Interviewer: The target is immunity protein 51 of a polymorphic toxin system from Chitinophagaceae. Its sequence is: MERLSLEKETVHLDYTREGIPESVKNFRPNVFRDGDMYHCILGCDGDTAVFGSGNSIEEALLEWDHAYQDKMKK

The starting design is a 90-residue minibinder: SEEERVKEVARRLIEAAENNDAKSIKEILKAYGGKFSVLEYLKEIAKLVPPQALSEIILLMMFVYLDSGEEEKAKEVEKIGKEILKIANQ

This is the structural model for those sequences.
């Protein structure tokens, strides 16, 4: 779901902290909060973008990593 | 020169990526992907764009190769792309 950026808040990550998936450390996808959800996305198109979401930053990053790994299996 | 030709192809890839034009990316890689290595292209791209755009271009190239059935090339872009991104993000 894309929205006008005025309502989205960028989340700035400390990529050196524990628990950040290696894929996220490498590619540094955009992380932002929209309401009570966190979103992690890299790419501009549904076919060429990788997207993860969650109720926490940690969940969104893990979902992003899962989506990334799943696309690379093919 | 050889350097100028690599840089020209890199600029075309950057332009296509900026327009989210996967079809043009596919055509460029089909025509020129065998002339120079993945490393040569990604090094030139890394000179011309900030790290966030570099990540997006690498991801787009990977998926274009995967969609074309070229899994070995997609894995090569992933491997080299991660190395270049580590440098770019320092």
């Amino acid at each position: 779901m894309e929205r006008l950026s005025l309502e989205k808040e960028t989340v700035h990550l400390d990529y050196t902290r524990e628990g950040i998936p290696e894929s996220v450390k490498n590619f540094r996808p955009n992380v932002f909060r929209d309401g009570d959800m966190y979103h992690c996305i890299l790419g501009c198109d549904g076919d060429t973008a990788v997207f993860g979401s969650g109720n926490s930053i940690e969940e969104a990053l893990l979902e992003w990593d899962h989506a990334y790994q799943d696309k690379m299996k093919k | 020169s050889e350097e100028e030709r690599v840089k020209e192809v890199a600029r075309r890839l950057i332009e296509a990526a900026e327009n989210n034009d996967a079809k043009s990316i596919k055509e460029i890689l089909k025509a020129y992907g065998g002339k120079f290595s993945v490393l040569e292209y990604l090094k030139e791209i890394a000179k011309l764009v900030p790290p966030q755009a570099l990540s997006e271009i690498i991801l787009l190239m990977m998926f274009v190769y995967l969609d074309s059935g070229e899994e070995e090339k997609a894995k090569e872009v992933e491997k080299i792309g991660k190395e270049i991104l580590k440098i770019a993000n320092q």

What is the site like?

Designer: The target offers a largely hydrophobic surface: Phe27, Tyr68 and Met72 on helices, and Leu42 and Val50 on strands. The site also includes Asn26, Lys71 and loop residues such as Arg28, Gly43, Cys44, Thr48 and Lys74. The binder meets it mainly through helices 4 and 5. Every structure, gain, loss and neutral effect here is a computational estimate, not a measurement. Each trial mutates the best binder so far, called the reference.

Interviewer: Ser55, on binder helix 4, touches target Phe27 and Leu42 and hydrogen-bonds to the Phe27 backbone. What is the expected outcome of Ser55Gln?

Designer: Probably greatly diminished binding. Glutamine keeps only the Leu42 contact, suggesting that it is too long to fit beside Phe27.

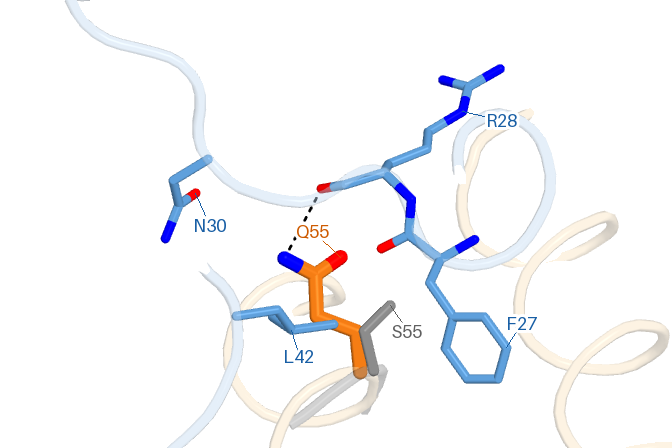
Ser55Gln is shown near target Phe27 and Leu42, with the old side chain gray, the new one orange and target residues blue. These views use one predicted model apiece and draw its polar contacts as dashes; the text goes by what most predictions agree on, which may be fewer bonds.

Interviewer: Ile25Phe/Gln52Asn/Ser55Ala changes that serine, along with Ile25 on helix 2, which has no steady target contact, and Gln52 on helix 4, which hydrogen-bonds to target Asn30. Would you expect this to destabilise the complex?

Designer: No, it is likely stabilised, and this becomes the reference. Phe25 still lacks a steady contact, Asn52 grazes target Leu42, and Ala55 rests against target Phe27. Binder Glu56 and Leu59 gain contacts with target Gly43 and Phe27 respectively, while binder Lys82 loses Phe27. A small alanine may let helix 4 settle better, but no mutation is isolated.

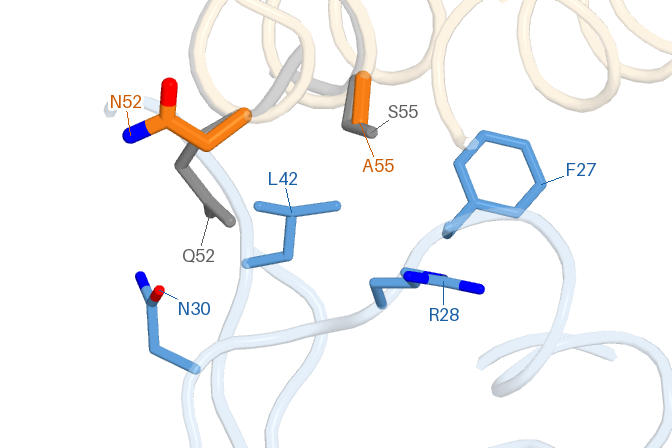
Ser55Ala and Gln52Asn are shown with target Phe27, Asn30 and Leu42.

Interviewer: Glu56, on helix 4, lies against target Leu42 and Gly43. Is Glu56Asp better, worse or the same as the reference?

Designer: Worse, by prediction. Aspartate hydrogen-bonds to the Gly43 backbone and touches target Cys44, but loses Leu42. The shorter side chain may sacrifice useful packing.

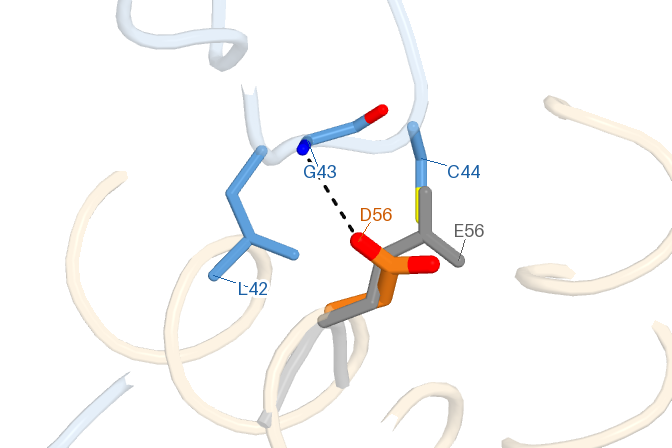
Glu56Asp is shown with target Leu42, Gly43 and Cys44.

Interviewer: Also on helix 4, Leu59 contacts target Phe27, Leu42, Val50 and Tyr68, and Leu66 contacts target Met72 and Lys74. What is expected from Glu56Val/Leu59Met/Leu66Phe?

Designer: Probably unchanged binding, so the reference stays. All three keep their partners, with Val56 adding target Cys44, Met59 adding Trp64 and Phe66 adding Lys73. Binder Glu78 loses target Met72. More contacts need not mean a better fit.

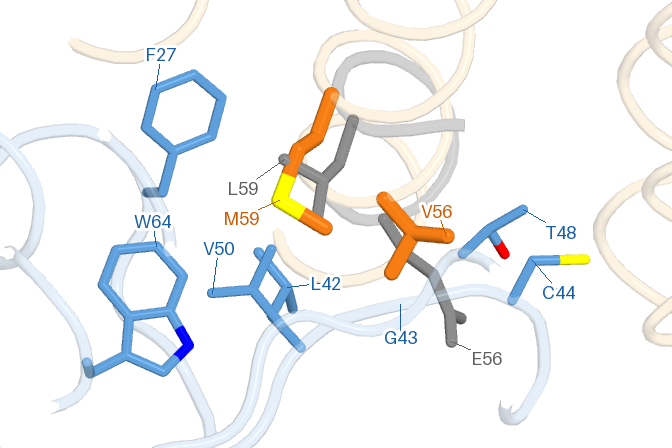
Leu59Met and Glu56Val are shown with target Phe27, Leu42, Cys44 and Trp64.

Interviewer: Glu71, on helix 5, touches target Lys74. Would Glu71Phe destabilise the complex?

Designer: No, stability likely stays about the same. Phenylalanine also touches Lys74, so the negative charge seems dispensable.

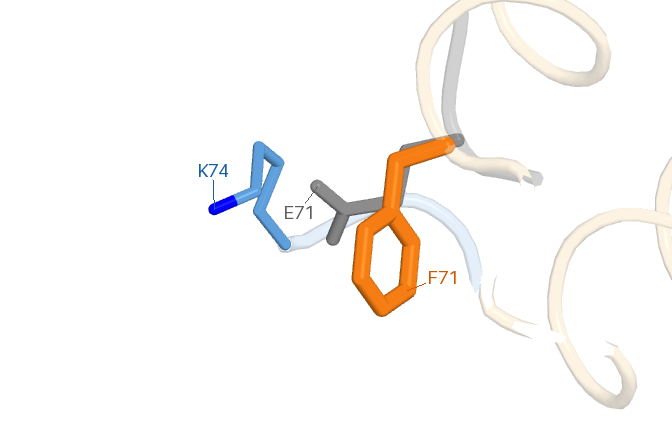
Glu71Phe is shown with target Lys74.

Interviewer: Ile58 on helix 4 touches target Phe27, while Lys82 and Asn89 on helix 5 touch target Asn26 and Arg28 respectively. How does Ile58Asp/Lys82His/Asn89Asp compare with the reference?

Designer: It is predicted to be far worse. His82 hydrogen-bonds to Asn26 and reaches Phe27, and Asp89 forms a salt bridge with Arg28. However, Asp58 hardly meets Phe27, and binder Leu85 loses it. Placing a charge beside that ring plausibly outweighs the polar gains, though it is not tested alone.

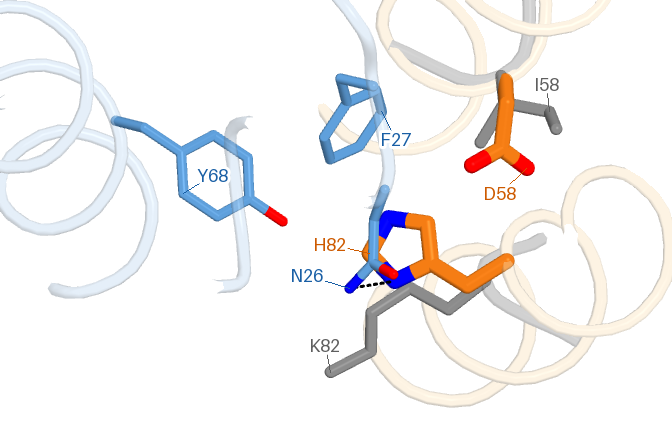
Lys82His and Ile58Asp are shown with target Asn26, Phe27 and Tyr68.

Interviewer: What is the expected outcome of Ile58Val, at that same contact with target Phe27?

Designer: Probably unchanged binding. Valine is one carbon smaller but remains hydrophobic and still reaches the ring, which appears sufficient.

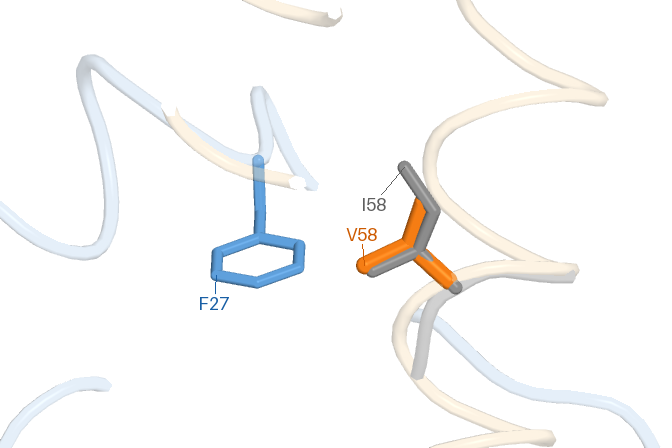
Ile58Val is shown with target Phe27.

Interviewer: Glu78, on helix 5, hydrogen-bonds to target Tyr68 and touches Met72. Would you expect Glu78Asn to destabilise the complex?

Designer: Yes, it is likely destabilised. Asparagine keeps both interactions, so its own contacts do not explain the drop. Binder Leu85 gains target Asn26, but binder Met62 loses Tyr68. That loss, or the missing charge, may matter.

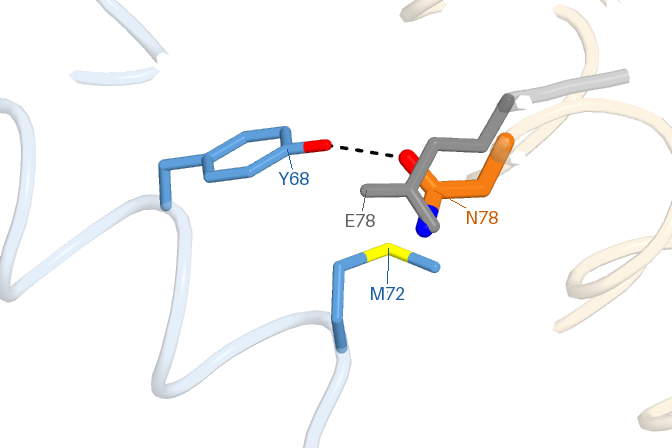
Glu78Asn is shown with target Tyr68 and Met72.

Interviewer: Met62, on helix 4, touches target Phe27, Tyr68 and Met72. Binder Leu59 shares the first two, and Lys82 meets target Asn26. Is Leu59Tyr/Met62Trp/Lys82Leu better, worse or the same?

Designer: Far worse in the prediction, which cannot place the binder reliably, so there are no contacts to interpret. Two bulky aromatics may overcrowd the centre, but that is conjecture.

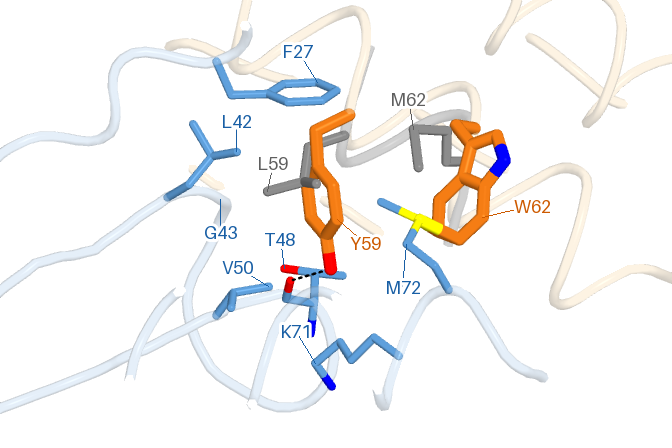
Leu59Tyr and Met62Trp are shown with target Phe27, Leu42, Val50 and Met72.

Interviewer: Asn20Glu/Leu59Phe/Glu71Pro changes a loop residue touching target Cys44, the central leucine, and the glutamate beside target Lys74. What outcome is expected?

Designer: Probably much weaker binding. Phe59 keeps leucine's partners and adds target Trp64, while Glu20 and Pro71 only brush theirs. Target Phe27 gains binder Lys82 but loses Ile58. The ring may shift the packing, or proline may disturb helix 5; these effects cannot be separated.

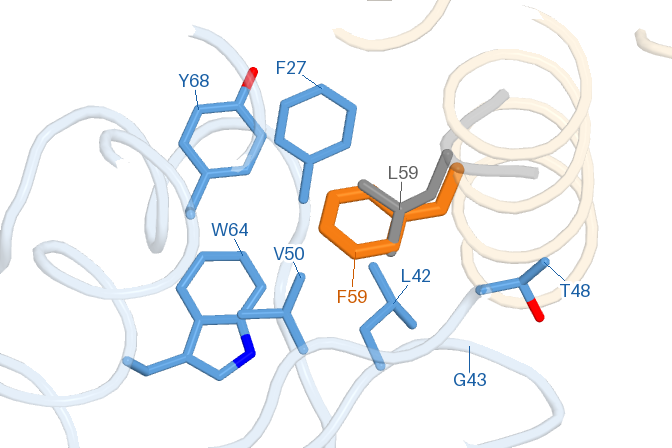
Leu59Phe is shown with target Phe27, Leu42, Val50, Trp64 and Tyr68.

Interviewer: Phe63, on helix 4, lies against target Thr48, Val50 and Lys71. Would Phe63Asn destabilise the complex?

Designer: No, stability is likely similar. Asparagine loses Val50 but keeps Thr48 and hydrogen-bonds to Lys71, while nearby contacts rearrange. The polar interaction may offset the lost packing.

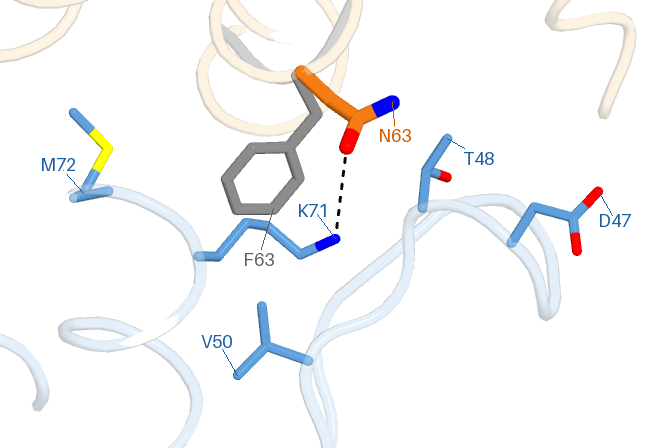
Phe63Asn is shown with target Thr48, Val50 and Lys71.

Interviewer: Leu66Glu replaces the leucine touching target Met72 and Lys74. Is it better, worse or the same?

Designer: About the same, as modelled. Glutamate only skims target Lys71, Met72 and Lys73, suggesting that packing here contributes little.

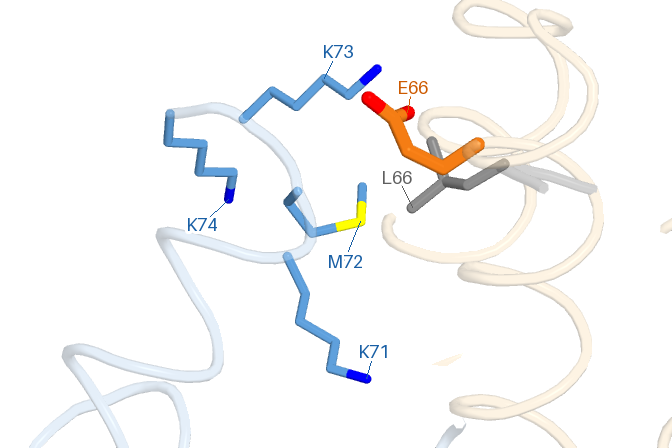
Leu66Glu is shown with target Lys71, Met72, Lys73 and Lys74.

Interviewer: Glu56Gln/Leu59Ala/Leu66Tyr changes that leucine too, plus the glutamate beside target Leu42 and the leucine spanning the hydrophobic centre. What is the expected outcome?

Designer: Probably diminished binding. Gln56 hydrogen-bonds to the target's Gly43 backbone and Tyr66 touches its Lys71 and Met72, but Ala59 retains only Leu42. Binder Ala55 and Ile58 also lose target Phe27, despite new contacts elsewhere. Alanine may leave the centre underfilled, although the other mutations could contribute.

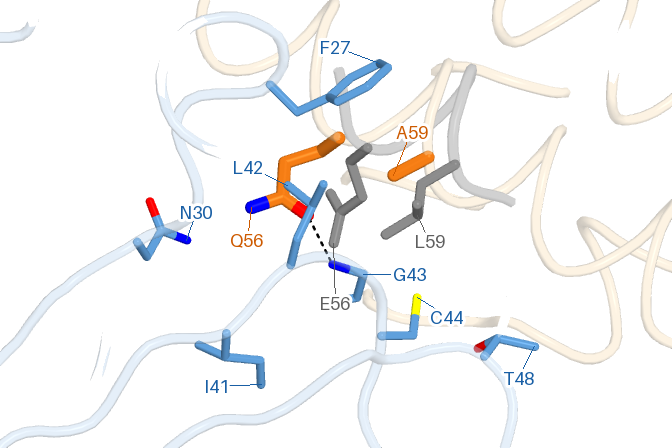
Leu59Ala and Glu56Gln are shown with target Phe27, Leu42 and Gly43.

Interviewer: In the reference, Lys82 touches only target Asn26. Would Lys82Ile destabilise the complex?

Designer: No, it is likely stabilised, and the mutation joins the reference. Isoleucine keeps Asn26 and adds target Phe27. A branched hydrocarbon probably suits that ring better than a flexible, charged lysine.

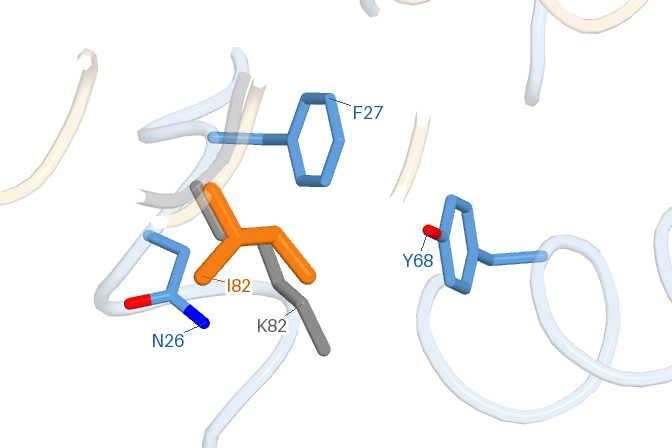
Lys82Ile is shown with target Asn26, Phe27 and Tyr68.

Interviewer: Asn20Ser/Glu78Phe/Ile82Glu replaces that isoleucine, the asparagine beside target Cys44 and the glutamate bonded to target Tyr68. How does it compare with the reference?

Designer: It is computed to be far worse. Ser20 hydrogen-bonds to the Cys44 backbone. Phe78 touches target Tyr68 and Met72 but cannot make glutamate's hydrogen bond. Glu82 bonds to Tyr68 instead, leaving target Asn26 and Phe27. Uncovering Phe27 may contribute, and a new salt bridge from binder Lys86 to target Glu22 apparently cannot compensate.

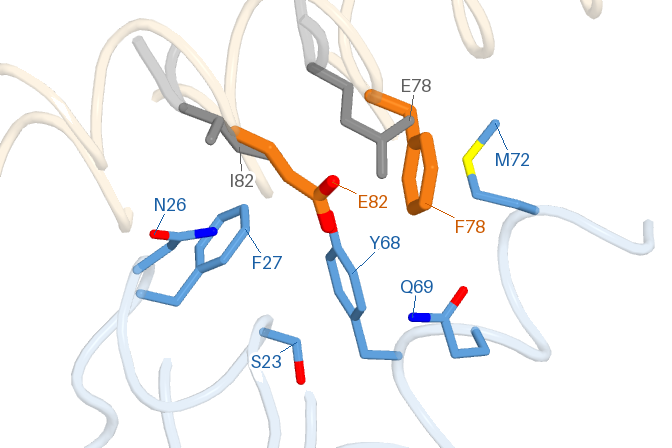
Ile82Glu and Glu78Phe are shown with target Asn26, Phe27, Tyr68 and Met72.

Interviewer: What is expected from Phe63Met, replacing the ring against target Thr48, Val50 and Lys71?

Designer: Probably improved binding, and it is carried forward. Methionine keeps Thr48 and Lys71 but loses Val50, so the contacts alone do not explain the gain. Its flexible chain may fit more easily than phenylalanine while offering more nonpolar surface than asparagine.

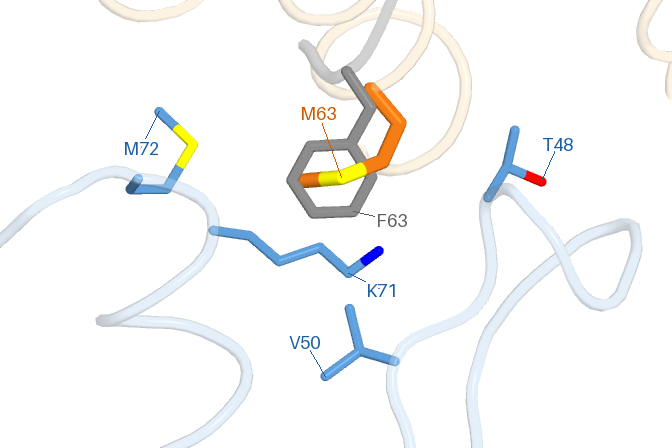
Phe63Met is shown with target Thr48, Val50 and Lys71.

Interviewer: Which design is best overall?

Designer: The one carrying Ile25Phe/Gln52Asn/Ser55Ala/Phe63Met/Lys82Ile, predicted to be far better than the start, with a confidently modelled interface. Its sequence is: SEEERVKEVARRLIEAAENNDAKSFKEILKAYGGKFSVLEYLKEIAKLVPPNALAEIILLMMMVYLDSGEEEKAKEVEKIGIEILKIANQ

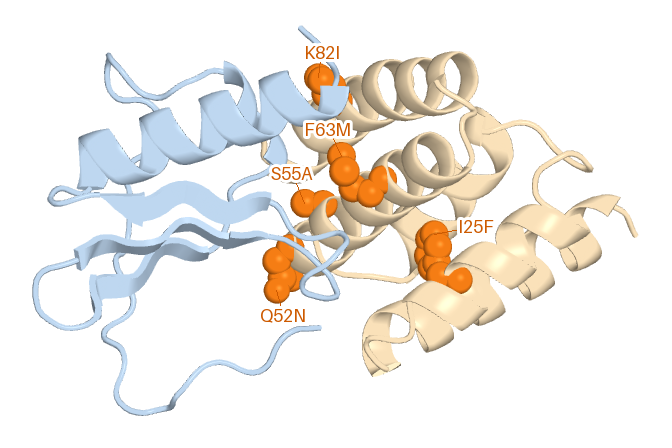
The final complex shows the target in pale blue, the binder in pale orange and the changed side chains as orange spheres.

Interviewer: What does this target want from a binder?

Designer: The predictions favour hydrophobic cover around target Phe27, supplied by binder Ala55, Ile58, Leu59, Met62, Ile82 and Leu85. They prefer a small residue at 55, isoleucine or valine at 58, and a medium-sized hydrophobe at 59 that also reaches target Leu42, Val50 and Tyr68. Around that core, they favour methionine at 63, glutamate over aspartate at 56, and Glu78, which in the final model hydrogen-bonds to target Tyr68 and forms a salt bridge with Lys74. Binder positions 66 and 71 appear tolerant.

They argue against glutamine at 55 and asparagine at 78. Less certainly, because the evidence comes from combined mutations, they discourage acids at 58 or 82, alanine at 59, and aromatics at 59, 62 or 78. Extra hydrogen bonds and salt bridges do not appear to make up for lost packing around target Phe27.